Changing a minibinder against a bacterial Pleckstrin homology domain

The target, from a Bacillaceae Pleckstrin homology domain-containing protein: MGLFKSGDNKAKHREHAEEFLFEGEELKGTYGLMVDFVAFTSHRILFVDRSLMSKSRSVVVSIPYSKIEECAIEKTGMFSFSNNIEIATKSKTHELQFLKDSDVMEFYRELTERMCRG

The starting design, an 88-residue minibinder: SAIVRRFRGPLLHEYNRLKRKYGRRLPASYEEALPYFERFVEVVSPVASLSPEEFVQYFALFLRRAAREGVDELTDEKLDIFIERILD

Predicted structure:
Amino acid sequence: MGLFKSGDNKAKHREHAEEFLFEGEELKGTYGLMVDFVAFTSHRILFVDRSLMSKSRSVVVSIPYSKIEECAIEKTGMFSFSNNIEIATKSKTHELQFLKDSDVMEFYRELTERMCRG
Amino acid sequence: SAIVRRFRGPLLHEYNRLKRKYGRRLPASYEEALPYFERFVEVVSPVASLSPEEFVQYFALFLRRAAREGVDELTDEKLDIFIERILD
């Protein structure tokens, strides 16, 4: 079900992300995480940030590409990277834990390209 | 227990990586974490097909999130909520 250039694009994640788009905003792809998902749009990334330890309220986080200070991926060997990406903003650093078989480098390139090109 | 012995090497390896990164923020020693790993495997095995590697990786996520969320101690309730989240 690869409707977009990037992402694994499962239907349930696409449908959920589409609920949050504004007029003229385009969904560009979604990736499953170990829990929940992350979406790319023409303007921002979207992901769920909820406690995995309590039944507290969850939030849907929107981070415009221009508000991302850093995107970091950890190397685990000469030609390998972890499944963890850190996204730093002024207020906090978010961790995204990707599934083992996810193309994390594809996500990294897509996000950093959008951060750099606006 | 037999479950802990089966996963001892990989589990300890992953715990040590987390301890290096998070230090005092980890709310449990390795010994304190073991009963929770055993319960995690026992509860999840009947309802999900996880590889041995995946069991360790998801449990490492539990520990990592406990550190990041500022949890004071591990509890069965916290683990049960985590299990609900990953099976959802």
């Amino acid at each position: 079900m690869g409707l977009f250039k990037s992402g694994d694009n499962k239907a349930k994640h696409r449908e959920h992300a589409e609920e949050f788009l504004f007029e003229g905003e385009e969904l560009k792809g979604t990736y499953g995480l170990m829990v929940d998902f992350v979406a790319f749009t023409s303007h921002r990334i979207l992901f769920v940030d909820r406690s995995l330890m309590s039944k507290s309220r969850s939030v849907v986080v929107s981070i415009p590409y221009s508000k991302i200070e850093e995107c970091a991926i950890e190397k685990t060997g000469m030609f390998s990277f972890s499944n963890n990406i850190e996204i730093a903003t002024k207020s906090k650093t978010h961790e995204l834990q990707f599934l083992k078989d996810s193309d994390v480098m594809e996500f990294y390139r897509e996000l950093t390209e959008r951060m750099c090109r606006g | 227990s037999a479950i802990v012995r089966r996963f001892r090497g990989p589990l300890l390896h992953e715990y040590n990586r987390l301890k290096r990164k998070y230090g005092r923020r980890l709310p449990a020693s390795y010994e304190e974490a073991l009963p929770y790993f055993e319960r995690f495997v026992e509860v999840v095995s009947p309802v999900a097909s996880l590889s041995p590697e995946e069991f360790v990786q998801y449990f490492a996520l539990f520990l990592r999130r406990a550190a990041r969320e500022g949890v004071d101690e591990l509890t069965d309730e916290k683990l049960d909520i985590f299990i609900e989240r990953i099976l959802d």

The site centres on two target loops, one bearing M34, V35 and D36, the other running from S51 through the hydrophobic L52 and M53 to K55. Target strands add the polar D49, R50, E95 and Q97. The binder meets this surface mainly with helices 3 and 4. Below, residues belong to the binder unless assigned to the target. All structures and binding outcomes here are computed predictions, and none has been measured.

Trial 1. Is the A66→F + I86→W variant predicted to bind more tightly than the starting design?

Result: No, far less tightly. A66 in helix 3 lies against target M53, and I86 in helix 4 against target V35. The variant has no reliable placement on the target. Large rings may crowd these spots, though neither change is tested alone.

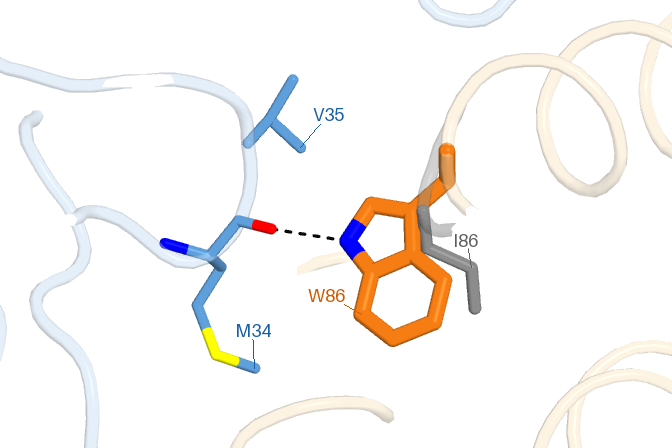
I86→W near target M34 and V35, with the old side chain gray, the new one orange and target residues blue. The close-ups each come from a single predicted structure, whose polar contacts are dashed; the discussion ignores those that don't recur across predictions.

Trial 2. Is L12→E predicted to enhance affinity, reduce it or leave it alone?

Result: Affinity-neutral in the prediction. Neither leucine nor glutamate at this helix 1 position keeps up any contact with the target, which probably explains why the added charge matters little.

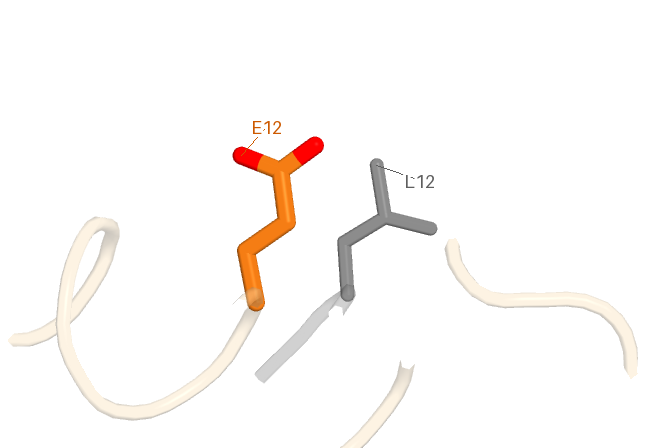
L12→E, with no target residue near enough to draw.

Trial 3. How does the I81→A variant classify in predicted affinity?

Result: Neutral. I81 in helix 4 rests on target M53, S54 and K55, whereas the short alanine only grazes that loop. Target M53 gains contact with F82 and loses it with A66, so local repacking may make up for the smaller side chain.

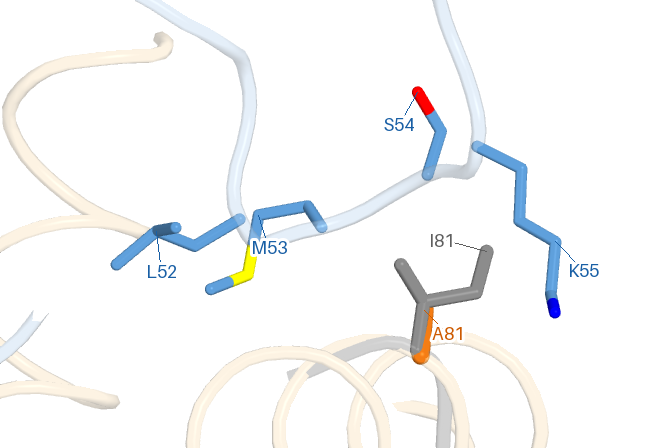
I81→A beside target L52, M53, S54 and K55.

Trial 4. What is the predicted binding outcome of R68→K?

Result: No meaningful shift. R68 in helix 3 forms a salt bridge with target E95 and a hydrogen bond to the backbone of target T93. Lysine keeps the charge but hardly reaches target E95, suggesting that these links add little.

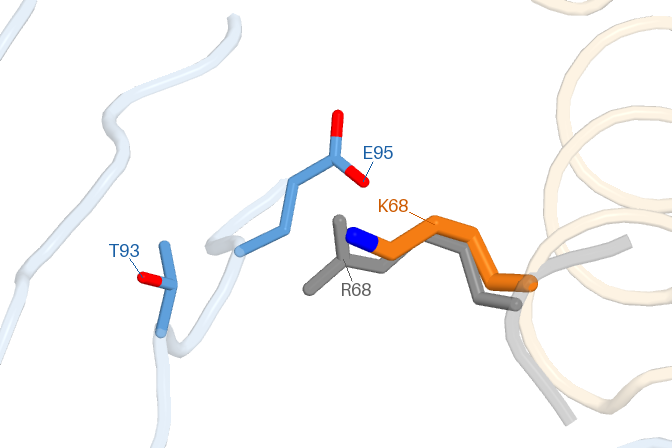
R68→K beside target T93 and E95.

Trial 5. Does K78→E give tighter predicted binding than the best design so far?

Result: No, about as tight. Both side chains lean on target M53 from helix 4, so their carbon stems may matter more than their charges. R65 gains a salt bridge with target D49, perhaps offsetting the hydrogen bonds that F82 and R85 lose to the target's loop backbone.

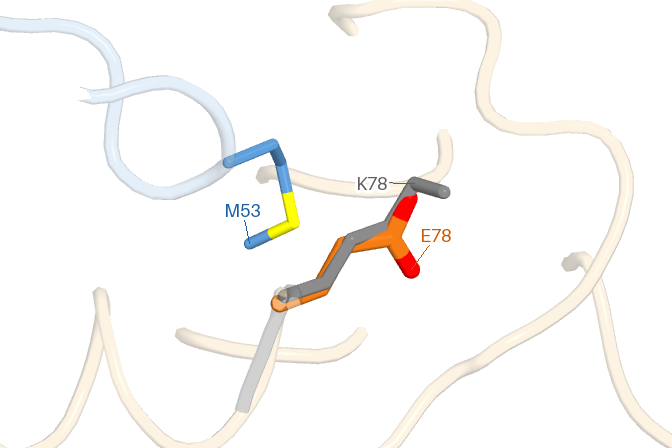
K78→E beside target M53.

Trial 6. Is R68→S expected to be affinity-enhancing, affinity-reducing or affinity-neutral?

Result: Affinity-neutral, as modelled. The short serine gives up arginine's links to target T93 and E95 and makes no lasting contact of its own. Even the positive charge appears dispensable here.

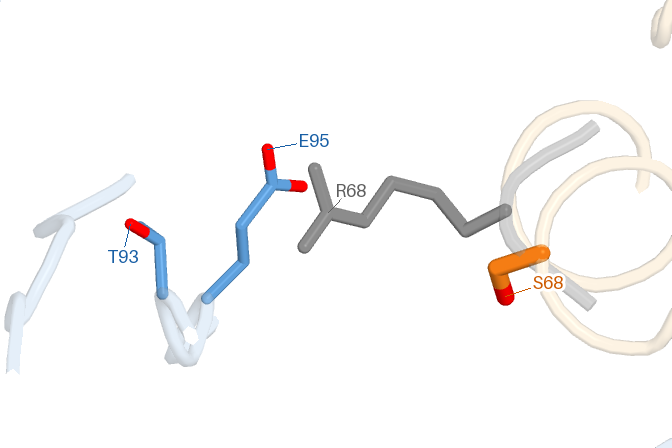
R68→S with target T93 and E95.

Trial 7. How should F62→N + R68→A be classified for predicted affinity?

Result: Strongly affinity-reducing, with no dependable model of the complex. F62 in helix 3 had packed against target M53. Since position 68 tolerates serine, the likelier cause is replacing that hydrophobic ring with a small polar amide, although the pair does not prove it.

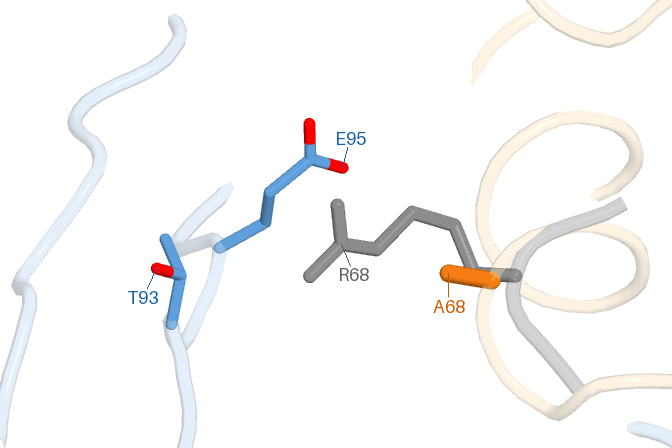
R68→A with target T93 and E95, the variant laid onto the earlier design's pose.

Trial 8. What does E14→N + R85→M do to predicted binding?

Result: An improvement, and both changes are carried forward. R85 in helix 4 hydrogen-bonds to the backbone of target S51 and S54, but holds its positive charge near target R50. Uncharged methionine nestles against target V35, R50, S51 and L52, while F62, E69 and I81 also gain contact with target L52. Less repulsion and better packing are plausible reasons, since position 14 in helix 1 has no steady contact before or after.

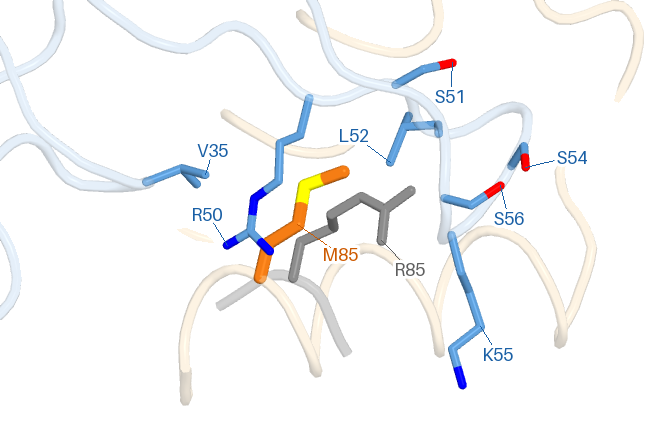
R85→M among target V35, R50, S51, L52 and nearby loop residues.

Trial 9. Is E69→R + F82→Y predicted to bind more tightly than this new best design?

Result: No, much less tightly. E69 in helix 3 hydrogen-bonds to target S51 and the backbone of target L52, and F82 in helix 4 presses on that same leucine. The variant cannot be placed with confidence. The reversed charge, a hydroxyl added to a hydrophobic contact, or both could be responsible.

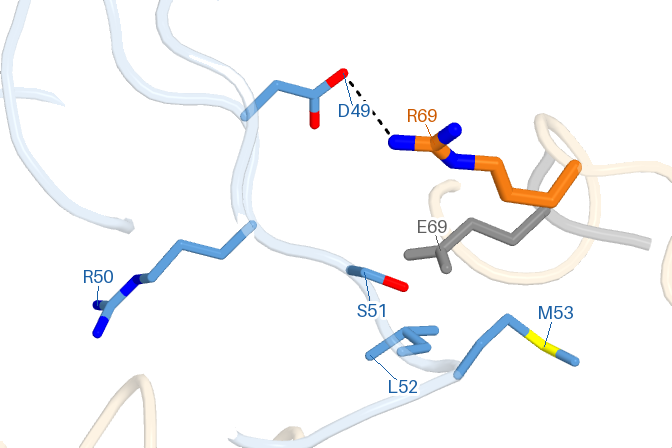
E69→R beside target D49 through M53.

Trial 10. Does Y58→N + R68→L enhance, reduce or preserve computed affinity?

Result: It reduces it sharply, leaving no trustworthy bound structure. In the best design so far, Y58 in helix 3 covers target M34 and R68 pairs with target D49. The earlier tolerance at 68 points toward the lost aromatic ring, but leucine's share is untested.

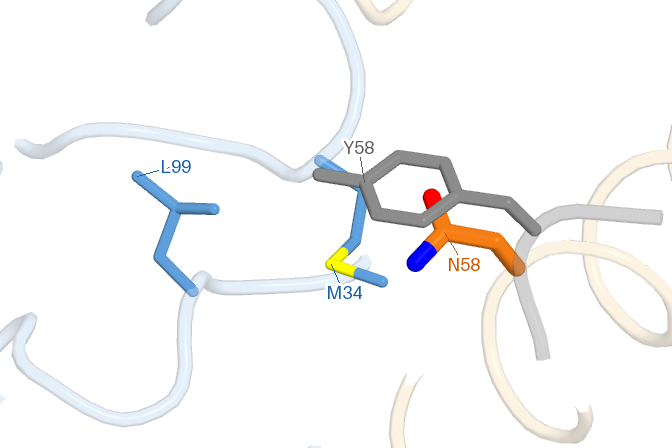
Y58→N near target M34 and L99.

Trial 11. Where does the Y58→W + I81→Q variant fall in predicted affinity?

Result: Strongly affinity-reducing, and its modelled position is uncertain. Tryptophan may be too bulky where Y58 meets target M34, or polar glutamine may suit target L52, S54 and K55 less well than I81 does. The two effects cannot be separated.

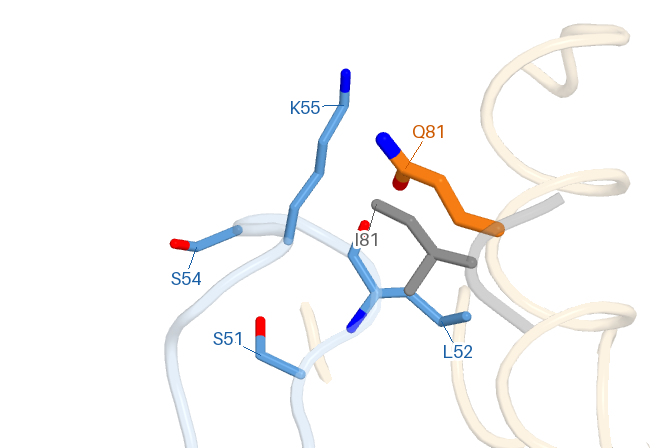
I81→Q beside target S51, L52, S54 and K55.

Trial 12. What is the modelled binding outcome of E69→R alone?

Result: A reduction. Arginine gains a salt bridge with target D49 but gives up glutamate's packing and hydrogen bonds at target S51 and L52. That hold on the loop seems worth more than the new charge pair. The loss is smaller than in trial 9, suggesting that F82→Y adds harm there.

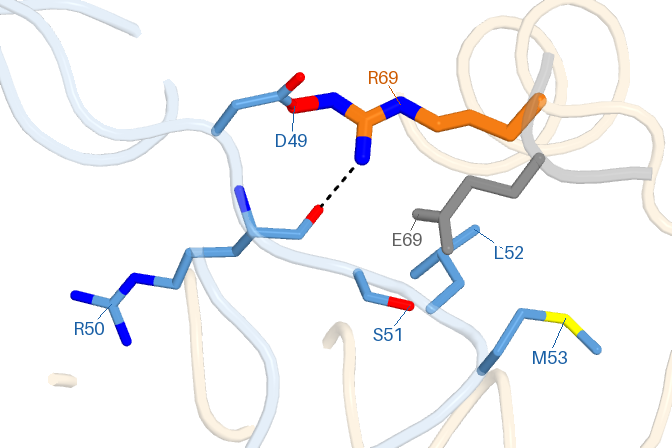
E69→R with target D49, R50, S51, L52 and M53.

Trial 13. Is R64→E + R65→K expected to bind more tightly than the best design so far?

Result: Yes, more tightly, and both helix 3 changes are kept. Where R65 rested on target V35, K65 forms a salt bridge with target D49, hydrogen-bonds to the backbone of target R50 and touches target L52. Position 64 trades its salt bridge with target E95 for a hydrogen bond to target Q97. The new contacts apparently outweigh having E64 near the like charge of target E95, but neither change can take sole credit.

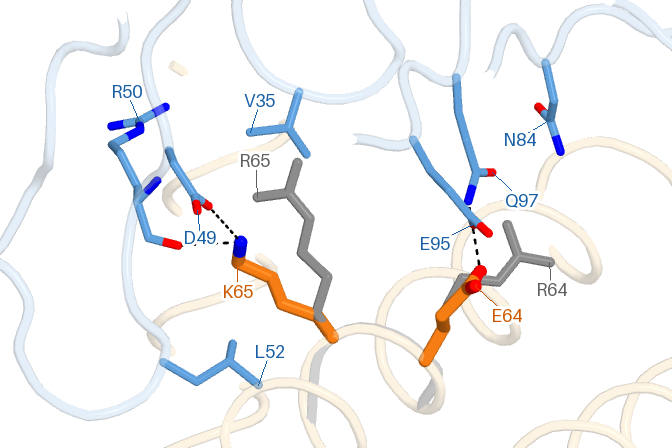
R64→E and R65→K with target residues including D49, R50, L52, E95 and Q97.

Trial 14. Is L61→A + M85→E predicted to raise affinity, lower it or leave it unchanged?

Result: It lowers it greatly, and no convincing complex emerges. L61 in helix 3 had packed against target M34 and Q97, and M85 against a patch including target V35 and L52. Alanine may leave a gap, while glutamate may bring charge too near hydrophobic groups, despite the positive target R50 close by.

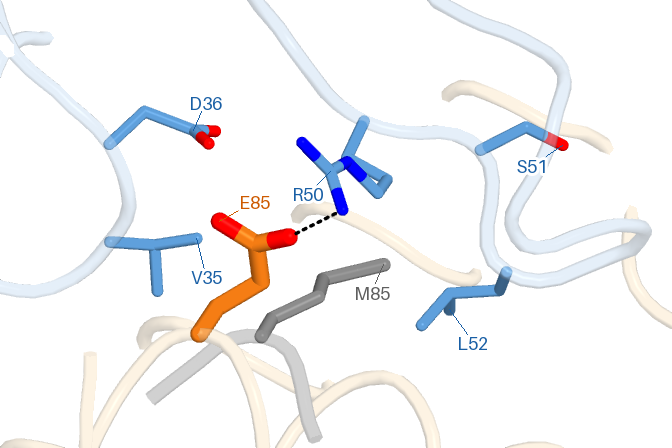
M85→E among target V35, D36, R50, S51 and L52.

Trial 15. How does the M85→R variant classify in computed affinity?

Result: Strongly affinity-reducing. Arginine again sits against the like-charged target R50, without methionine's packing on target V35, S51 and L52. E64 also loses its hydrogen bond to target Q97. Because N14 stays in place, this reversal supports methionine as the source of the gain in trial 8.

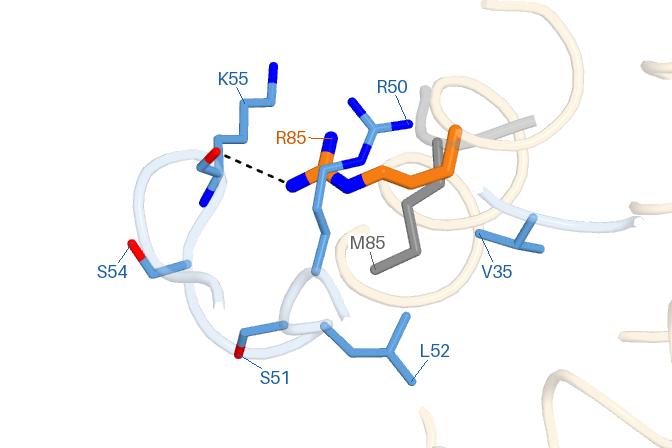
M85→R with target V35, R50, S51, L52, S54 and K55.

Trial 16. What happens to predicted binding with F62→D + M85→I?

Result: A large reduction, with no reliable arrangement on the target. F62 and M85 both touch target L52 in the best design so far. Aspartate would put a charge beside that leucine, and branched isoleucine may fit less well than flexible methionine. Either could account for the loss.

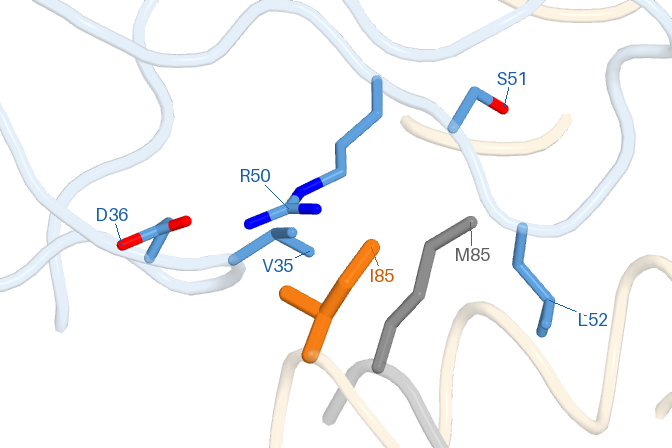
M85→I among target V35, D36, R50, S51 and L52.

Trial 17. Does E54→V + R68→F bind more tightly than the best design so far in the prediction?

Result: No, less tightly. E54 in helix 3 only brushes target K100, and valine has no stable contact. F68 leans on target K92 in place of arginine's hydrogen bond to the backbone of target T93. K78 also loses contact with target M53, and M85 with target V35, so the cost may be partly indirect.

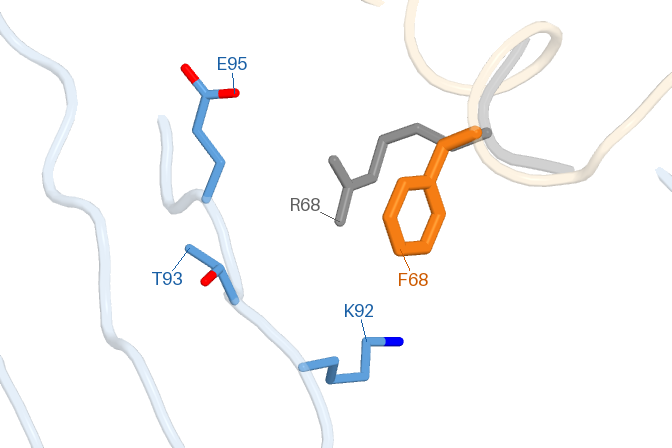
R68→F beside target K92, T93 and E95.

Trial 18. Is K78→H predicted to be affinity-enhancing, affinity-reducing or affinity-neutral?

Result: Affinity-enhancing in the prediction, and the change is kept. Lysine lay against target M53, whereas the histidine ring lies against target L52. Y58 and L61 gain packing on target V35, and K65 adds a salt bridge with target D36, while some links to target M34, T93 and Q97 go. The compact ring may let the binder settle better across both loops.

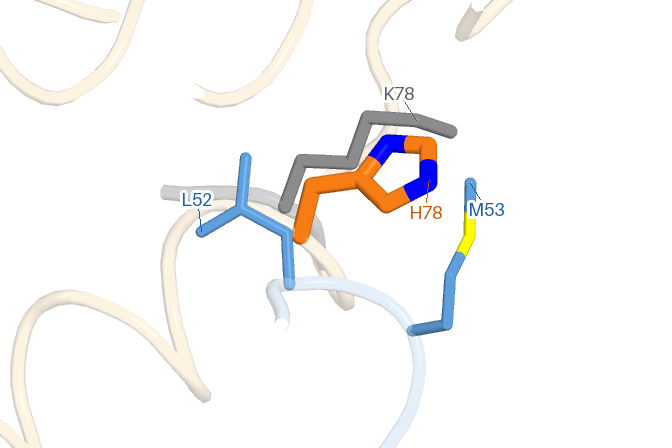
K78→H beside target L52 and M53.

Trial 19. How should F62→E + E69→Q be classified for expected affinity?

Result: Strongly affinity-reducing, with no credible bound model. Glutamate replaces the F62 ring against target L52, and glutamine removes the charge from a side chain that hydrogen-bonds to target S51 and L52. This fits the other losses with polar residues at 62, though none tests that position alone.

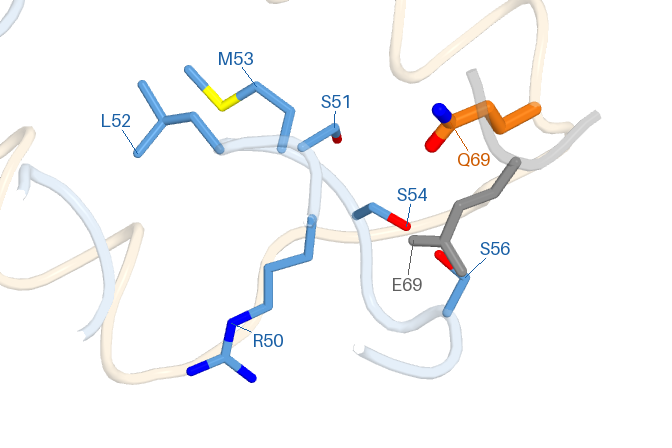
E69→Q with target R50 through M53, S54 and S56.

The best design overall comes from trial 18. It carries E14→N + R64→E + R65→K + K78→H + R85→M, has a confidently modelled interface, and is predicted to bind far better than the start.

Its sequence: SAIVRRFRGPLLHNYNRLKRKYGRRLPASYEEALPYFERFVEVVSPVASLSPEEFVQYFALFLEKAAREGVDELTDEHLDIFIEMILD

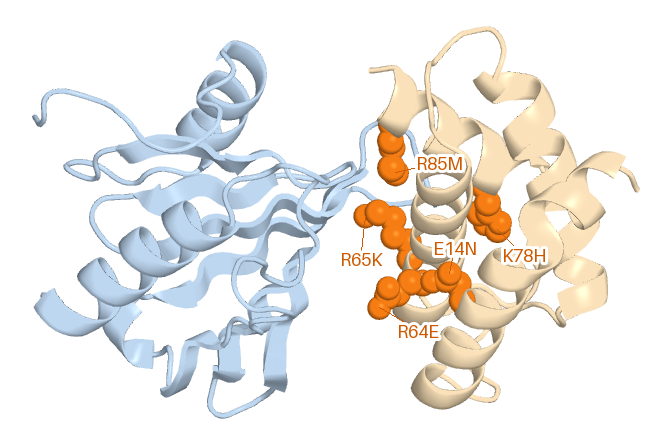
The final complex, with the target pale blue, the binder pale orange and side chains that differ from the start as orange spheres.

The predictions favor a binder that covers target M34, V35 and L52 with well-fitted, largely hydrophobic side chains: Y58, L61 and F62 from helix 3, and H78, F82 and M85 from helix 4. Single changes support methionine at 85 and histidine at 78, while the case for the others rests on paired changes. Around this core they favor glutamate at 69 to hydrogen-bond to the target loop, and the pair of E64 and K65, which reaches target Q97, D36 and D49.

They disfavor arginine at 85, beside target R50, and at 69. Variants with polar residues at 62, substitutes for Y58, or large rings at both 66 and 86 also fare badly, though always with two changes at once. Positions 12, 68 and 81 tolerate the single changes tried in the starting design, so even a salt bridge like that of R68 need not be essential to predicted binding.